The target was the DUF7480 domain-containing protein from Enterobacteriaceae.

Target sequence: MFKAPKLWLLSVFLLSGCPGAGDRLTPSETTTVTLVSQNVCFSVPDAQDYWPSIIIIAPRNTPPKERWYREKPALNVKDGQLCLPPSFYTFKTQTPYIVEYVLLPGAKNSSEASRHIVAGFELTNGNIRALALNDSEISR

Starting nanobody, numbered sequentially along the chain: QLQLVESGGGLVQAGGSMRLSCAASGTFFLYPMGWHRQAPGKQRELVAKIILSTPRYDDSVKGRFTISRDNTKNTVYLQMNSLKVEDTAVYYCAAAESIAGSTTYWGQGTQVTVSS

A model of the two together, with the target as the first chain:
Amino acid sequence: MFKAPKLWLLSVFLLSGCPGAGDRLTPSETTTVTLVSQNVCFSVPDAQDYWPSIIIIAPRNTPPKERWYREKPALNVKDGQLCLPPSFYTFKTQTPYIVEYVLLPGAKNSSEASRHIVAGFELTNGNIRALALNDSEISR
Amino acid sequence: QLQLVESGGGLVQAGGSMRLSCAASGTFFLYPMGWHRQAPGKQRELVAKIILSTPRYDDSVKGRFTISRDNTKNTVYLQMNSLKVEDTAVYYCAAAESIAGSTTYWGQGTQVTVSS
């Protein structure tokens, strides 16, 4: 009668064998970038319990193998924003950057698709200037 | 330049399984990698994509196909299970320079034929 507790653990194993069950092809998003008390912040609409699984930061046209990145960074989406303090990454002024990140749903929303975000910006005179993205940065 | 070479295609019965491999030259860790396919008379379509360790799938293959990568071998794999006749196509390995960017690199393709 209680002979199947390990089958329940094998169910977890079977879930790991279906990596696409909760992940769908989702169009990439762009976002608004702002400067909040020296933090570079990205707006995250409908944040729910999404969390950043990876972030990639580099000056525009940096080859992929030379880009700076962090898997499972010590960052949270808070109050609808993903904010990068200077201790996480220091952006140079007058330099165009491309920032990319993947948001995964949390446990409460595990069936939701991952979200892929890309934004281009540069710091000029203490302000953020948004950059238009090209085909190598976002396909349309 | 990144070069991509596919292998593992061929003939398989419906309901069968097949594994495709894509060997990449050089370090490819931050290149989003994927598989596209082109059936006769159709446009090339995305099948699966992997960004670091995060896979994505077209709805038509979800639950049947699995994409994975081995960074020590610079190789991406597509495990195809429960194959259907409509999976018959030339399969292309693909890579992009950014998560959202258009495919920049293509392999030469490998034929997969699923017989009824």

All structures and binding changes described here were computed predictions, not measurements.

## Trial 1: S98G

The swap S98G removed a CDR3 hydroxyl that hydrogen-bonded to the backbone of target Ser136 and Glu137. In the model, it rendered the binder far less sticky, so the starting sequence remained the working design. No reliable pose emerged. Glycine probably both gave up those bonds and loosened the loop.

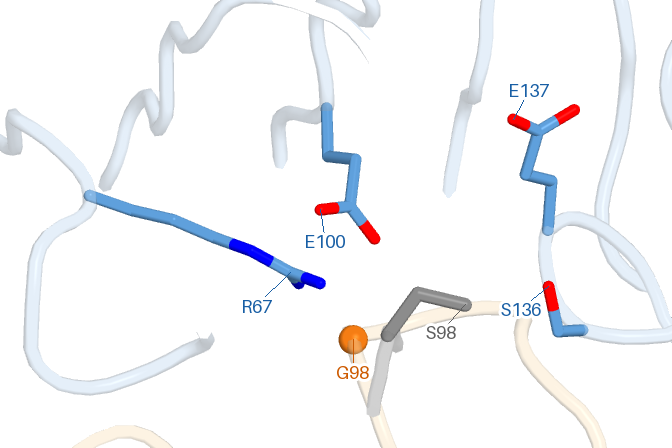
S98G beside target Arg67, Glu100, Ser136 and Glu137, with the old side chain gray, the new residue orange and target residues blue. In every panel, a dashed line is a polar contact in that particular model; the text counts only contacts that most of the models share.

## Trial 2: F29Y/Y31M

F29Y/Y31M changed two CDR1 rings: Phe29 lay against target Tyr69, and Tyr31 against target Pro64. The pair was predicted to make binding much stronger and became the working design.

Met31 kept the Pro64 contact, while Tyr29 only grazed target Ile54 and Glu71. Binder Phe28 gained target Pro64 and Lys65, and binder Leu30 traded Pro64 for target Ile56, although CDR3 lost some packing. Flexible methionine may have let CDR1 settle better, but neither swap was tested alone.

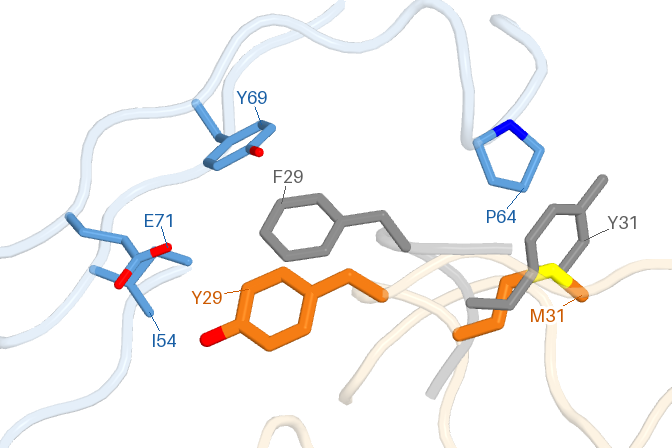
F29Y/Y31M with target Ile54, Pro64, Tyr69 and Glu71.

## Trial 3: Y29N/Y57W/S98G

Y29N/Y57W/S98G altered the binder's lightly engaged Tyr29, along with Tyr57, bonded backbone to backbone with target Asp23, and Ser98, bonded to target Ser136. Expected affinity fell sharply, and the swaps were dropped.

In a shifted pose, Trp57 kept the backbone bond, which needs no particular side chain. Asn29 and Gly98 made only faint contacts, and binder Phe28 left target Pro64 and Lys65. Given the first trial, S98G was a likely contributor.

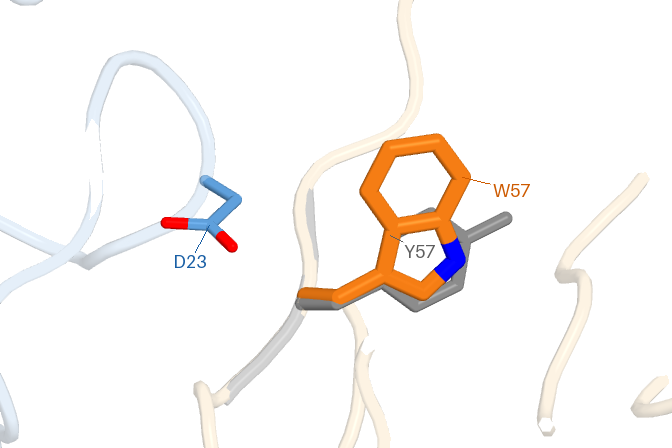
Y57W beside target Asp23, with the old binder laid onto the new pose.

## Trial 4: F28E/P55K/I99N

Before F28E/P55K/I99N, binder Phe28 rested on target Pro64, Lys65 and Tyr69, and binder Pro55 skimmed target Gly22 and Asp23. In CDR3, Ile99 pressed against target Ile56 and His116. The swaps left the modelled binder far less sticky and were discarded. No dependable pose was found, plausibly because two hydrophobic contacts had been handed to polar side chains, which are costly to bury.

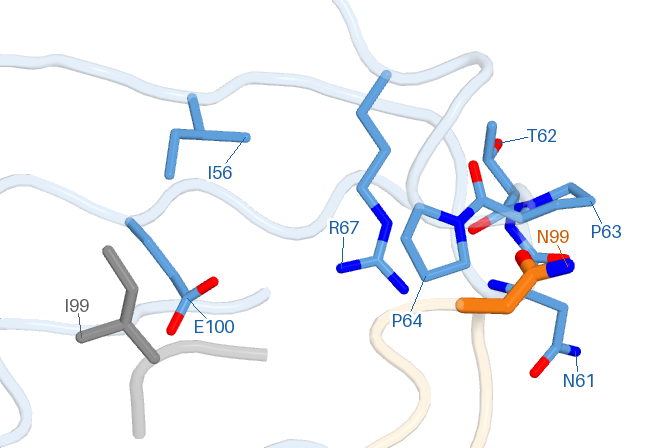
I99N laid onto the earlier pose, near target Ile56, Pro64, Arg67 and Glu100.

## Trial 5: M31Y/P32K

M31Y/P32K returned tyrosine to the binder position facing target Pro64 and replaced binder Pro32, which had no steady target contact. On this prediction, binding would be much weaker, so the working design stood. The complex could not be placed with confidence. A bulkier residue 31 and the loss of proline's rigidity may both have disturbed CDR1.

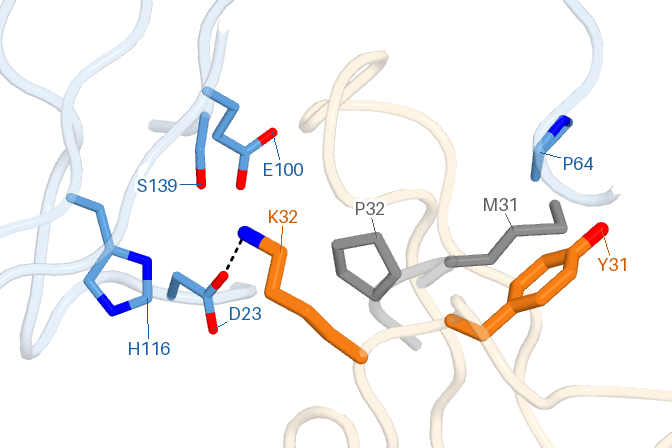
M31Y/P32K with target Asp23, Pro64, Glu100, His116 and Ser139.

## Trial 6: M31I/P55N

M31I/P55N replaced binder Met31, on target Pro64, and binder Pro55, at the edge of target Gly22 and Asp23. Computed affinity decreased greatly, and neither swap was kept.

Ile31 still met Pro64 and Asn55 brushed Asp23, but binder Phe28 and Leu30 lost the packing gained in trial 2. Isoleucine branches close to the backbone and may have accommodated its neighbours less well than methionine, though P55N could also have mattered.

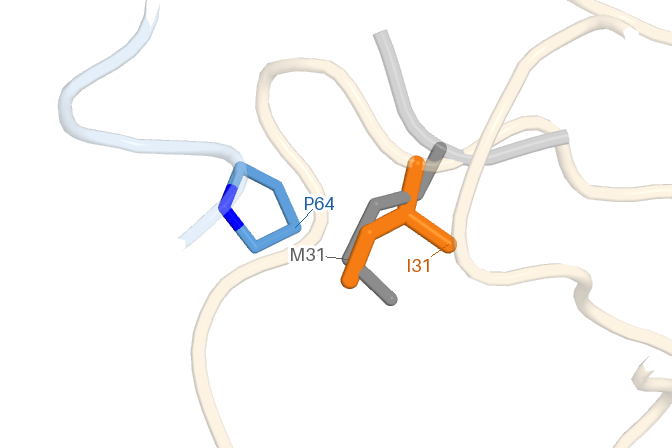
M31I beside target Pro64.

## Trial 7: F28W/Y57N/A100K

F28W/Y57N/A100K enlarged the binder ring on target Pro64, Lys65 and Tyr69 and changed the backbone partner of target Asp23. It also replaced binder Ala100, which sat against target Val118 with its backbone bonded to target Glu100 and Ser139. The binder came out far less sticky in the model, and the set was rejected. With no trustworthy pose, one possible reason was that lysine could not fit alanine's small nonpolar site.

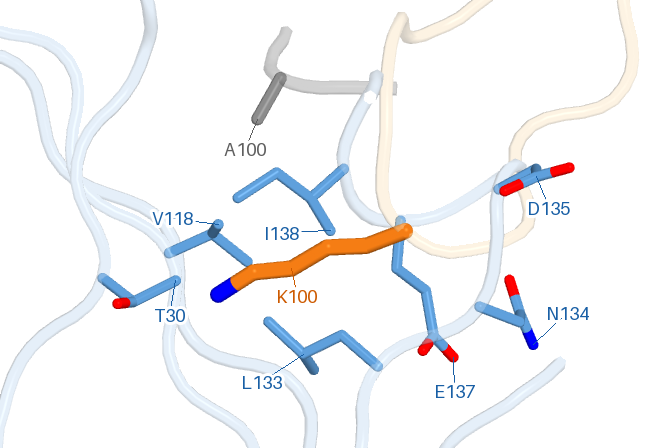
A100K laid onto the earlier pose, near target Val118, Leu133, Asp135 and Ile138.

## Trial 8: Y29F/R56I/T104I

Y29F/R56I/T104I restored phenylalanine where binder Tyr29 had made only glancing contacts. Binder Arg56 had lain on target Leu25 and hydrogen-bonded to target Ser114 and His116, while binder Thr104 had no steady partner. Binding was predicted to be stronger, and all three swaps entered the working design.

The pose shifted. Phe29 lay against target Tyr69 and Glu71, and the binder's new Ile56 against target His116, while Ile104 still had no steady contact. Binder Ile51 gained target Ile54, although binder Met31 and Ser102 lost contacts. Added nonpolar packing may have outweighed the lost hydrogen bonds, but no single swap could be credited.

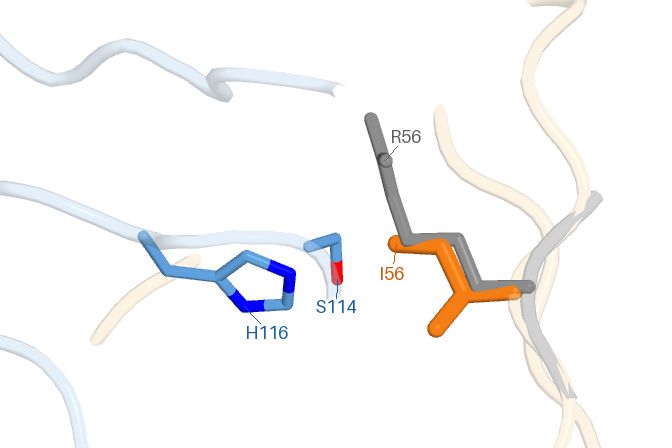
R56I near target Ser114 and His116, with the old binder laid onto the new pose.

## Trial 9: P32K

P32K, now alone, replaced a binder proline with no lasting target contact. Predicted affinity decreased, and proline stayed.

Lys32 only just reached target Ser139. As the pose moved, binder Met31 gained target Ile56 and Tyr69, but binder Phe28, Phe29 and Leu30 each lost a contact. Proline probably helped shape CDR1, a way for a residue to matter without touching the target.

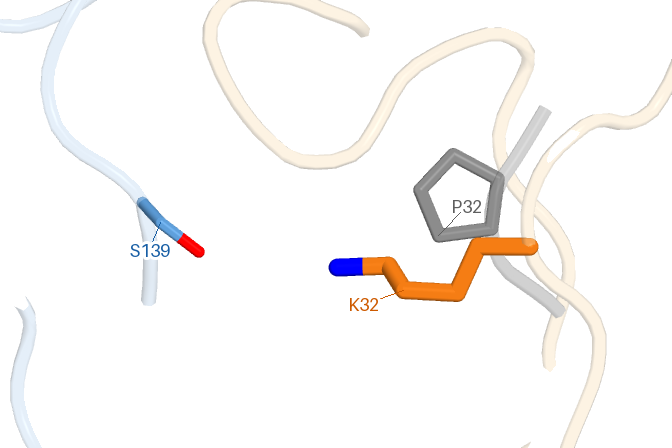
P32K beside target Ser139.

## Trial 10: L30D/S53N/G101Y

L30D/S53N/G101Y changed all three binding loops. Leu30 had nestled against target Ile56, Arg67 and Tyr69, Ser53 had hydrogen-bonded to target Glu71, and Gly101 had skirted target Glu100 and residues 136 to 139. The swaps rendered the modelled binder much less sticky and were set aside. No convincing pose formed. Burying a charge at position 30 or crowding position 101 with a ring could each have been responsible.

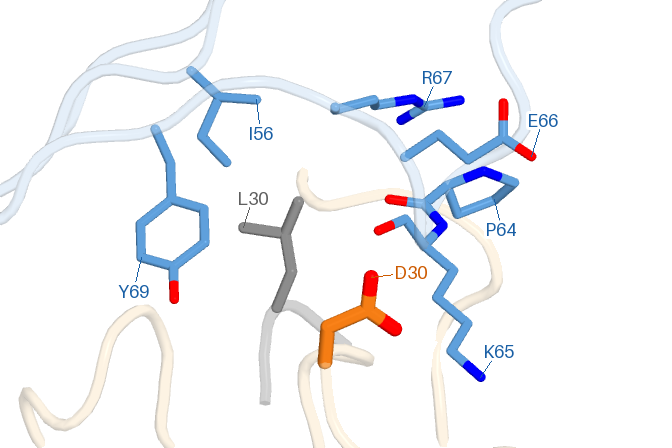
L30D laid onto the earlier pose, near target Ile56, Pro64, Arg67 and Tyr69.

## Trial 11: I51Y/D58N/S98G

I51Y/D58N/S98G replaced binder Ile51, which leaned on target Ile54, and two lightly engaged binder residues: Asp58 near target Arg24, and Ser98 near target Arg67, Glu100 and Ser136. The prediction was for much weaker binding, leaving the working design unchanged. The pose was too uncertain to interpret. S98G had been harmful alone, so little could be inferred about its companions.

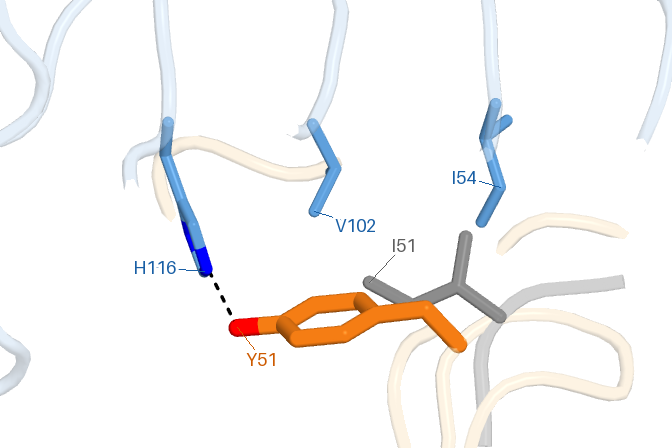
I51Y with target Ile54, Val102 and His116.

## Trial 12: L52I/S98K

L52I/S98K reshaped binder Leu52, seated on target Ile54, Tyr69 and Glu71, and put a long, positive side chain at the lightly engaged Ser98. Expected affinity dropped steeply, and the pair was not retained.

Ile52 kept the same partners, while Lys98 made only marginal contacts, even with target Glu100 and Glu137 nearby. Binder Phe29, Leu30 and Glu45 each lost packing. Lysine may have been too large here, although the contacts did not clearly explain the size of the loss.

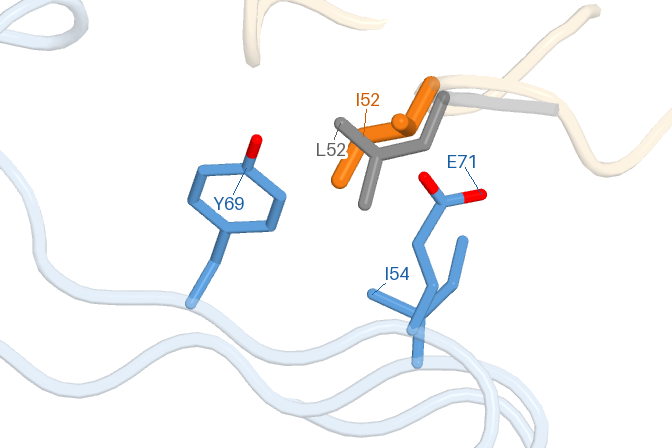
L52I with target Ile54, Tyr69 and Glu71.

## Trial 13: I99K

Before I99K, binder Ile99 sat among target Ile56, Glu100, Val102 and His116, its backbone bonded to Glu100. This one swap made the binder far less sticky in the model and was discarded.

The nanobody took a different pose, with Lys99 merely brushing target Leu104 and Ser110. The original site apparently needed a hydrophobic side chain, and a nearby glutamate was not enough to make lysine welcome.

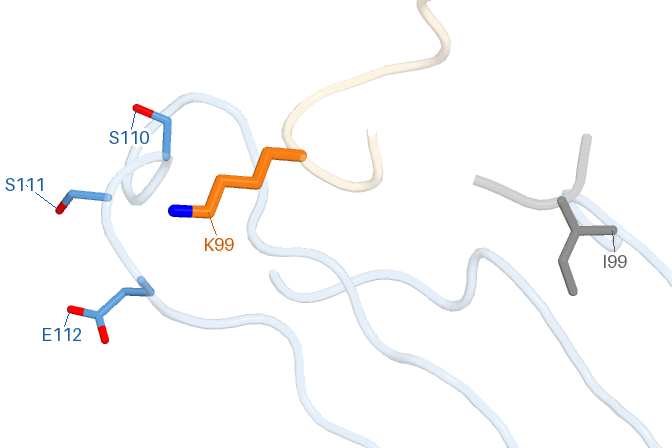
I99K near target Ser110, Ser111 and Glu112, with the old binder laid onto the new pose.

## Trial 14: F28Y/L30Y/I99H

F28Y/L30Y/I99H put polar rings at three binder positions: Phe28 on target Pro64 and Lys65, Leu30 on target Ile56, Arg67 and Tyr69, and Ile99 in the site just described. On this prediction, binding would be far weaker, so none was carried forward. No reliable complex resulted. Histidine at 99 was a plausible cause, in line with the asparagine and lysine variants, but it was not isolated.

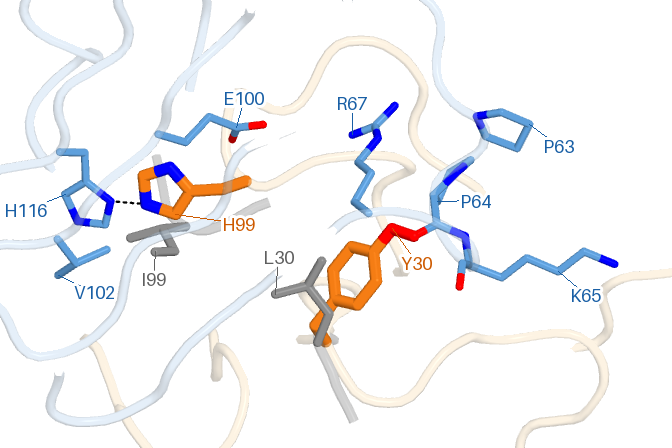
L30Y/I99H with target Pro64, Arg67, Glu100, Val102 and His116.

## Trial 15: L30I

L30I moved the branch point of the binder side chain touching target Ile56, Arg67 and Tyr69. Computed affinity increased, and the swap joined the working design.

Ile30 kept those partners and added target Pro64. Binder Met31 regained Pro64 and binder Ser102 its backbone bond to target Asp135, while binder Phe29 and Ile99 each gave up a contact. The new shape probably fitted the patch better while keeping it hydrophobic.

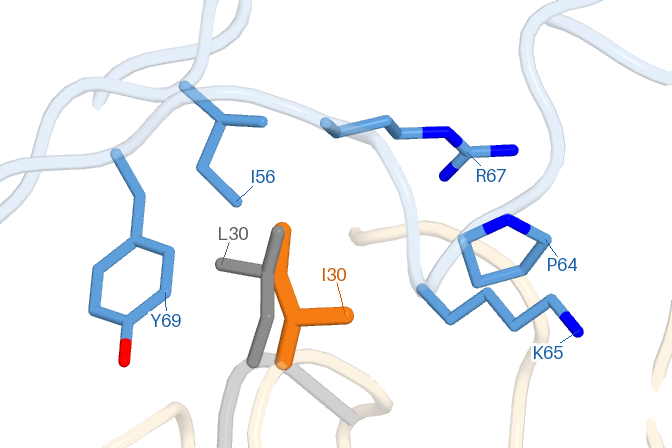
L30I with target Ile56, Pro64, Lys65, Arg67 and Tyr69.

## Trial 16: F28Y/S98E

F28Y/S98E added a hydroxyl to binder Phe28, then on target Lys65, and a negative charge at binder Ser98, in slight contact with target Arg67, Glu100 and Ser136. The modelled binder became far less sticky, and the working design held. No pose could be trusted. Glutamate may have been crowded or repelled by target Glu100, though F28Y could have contributed.

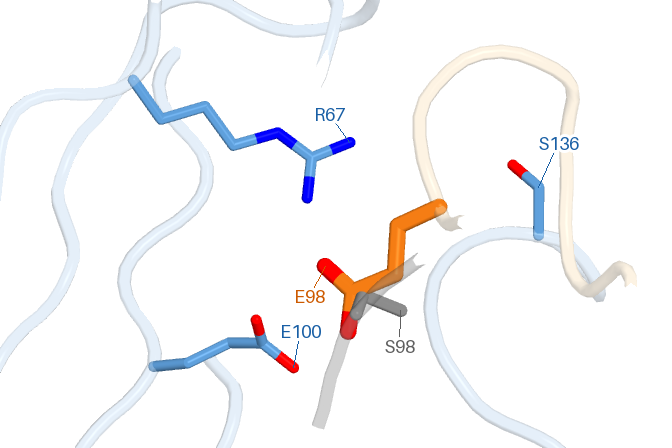
S98E laid onto the earlier pose, near target Arg67, Glu100 and Ser136.

## Trial 17: I99K/G101Q

I99K/G101Q replaced binder Ile99, against target Ile56, Glu100 and His116, and binder Gly101, which skimmed Glu100 and target residues 135 to 139. Predicted affinity decreased greatly, and both swaps were dropped.

In a different pose, Lys99 grazed target Leu104 and Gln101 found no steady partner. The resemblance to trial 13 suggested that lysine alone could account for the loss.

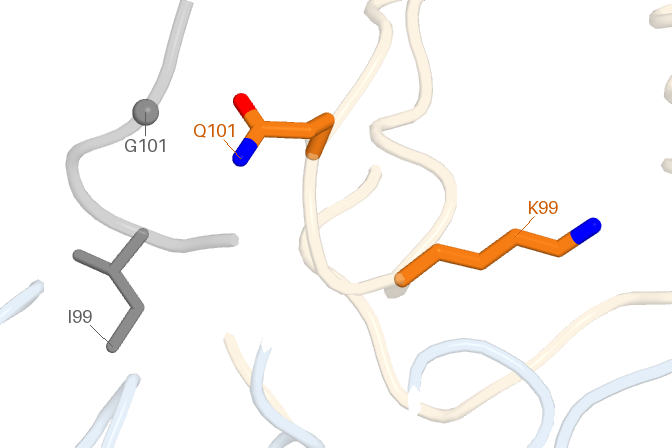
I99K/G101Q with the old binder laid onto the new pose and no target residue drawn.

## What the predictions favored

The best design came from trial 15 and was predicted to bind far more strongly than the start. It carried L30I/Y31M/R56I/T104I, with position 29 back at phenylalanine.

Final sequence: QLQLVESGGGLVQAGGSMRLSCAASGTFFIMPMGWHRQAPGKQRELVAKIILSTPIYDDSVKGRFTISRDNTKNTVYLQMNSLKVEDTAVYYCAAAESIAGSTIYWGQGTQVTVSS

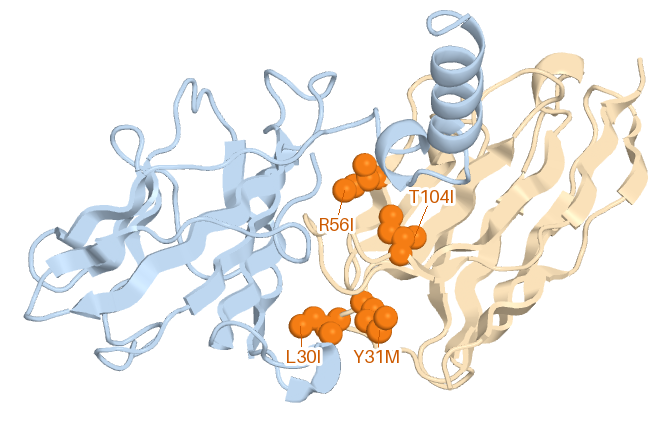
The whole final complex, with the target pale blue, the binder pale orange and side chains that differ from the start as orange spheres.

In CDR1, the predictions favored hydrophobic side chains: Phe28 on target Lys65, Ile30 among target Ile56, Pro64, Arg67 and Tyr69, and flexible Met31 on Pro64, with Pro32 probably holding the loop's shape. In CDR2, they favored aliphatic Ile51 and Leu52 over target Ile54, and Ser53 hydrogen-bonding to target Glu71. Binder Met31, Ile56 and Ile104 were favored only as parts of combinations. The framework added a salt bridge from Glu45 to target Arg24 and packing from Leu46 on target Leu25.

In CDR3, the predictions favored hydrophobic Ile99 against target Ile56 and His116, surrounded by small residues: Ser98, Ala100, Gly101 and Ser102. Their size probably let the loop's backbone come close enough to bond with target Glu100, Asp135 and Ser139. The clearest things to avoid were glycine at binder position 98 and lysine at 99 or 32. Combined swaps also argued, less directly, against charge at 28, 30 or 98, other polar residues at 99, and bulk at 100 or 101.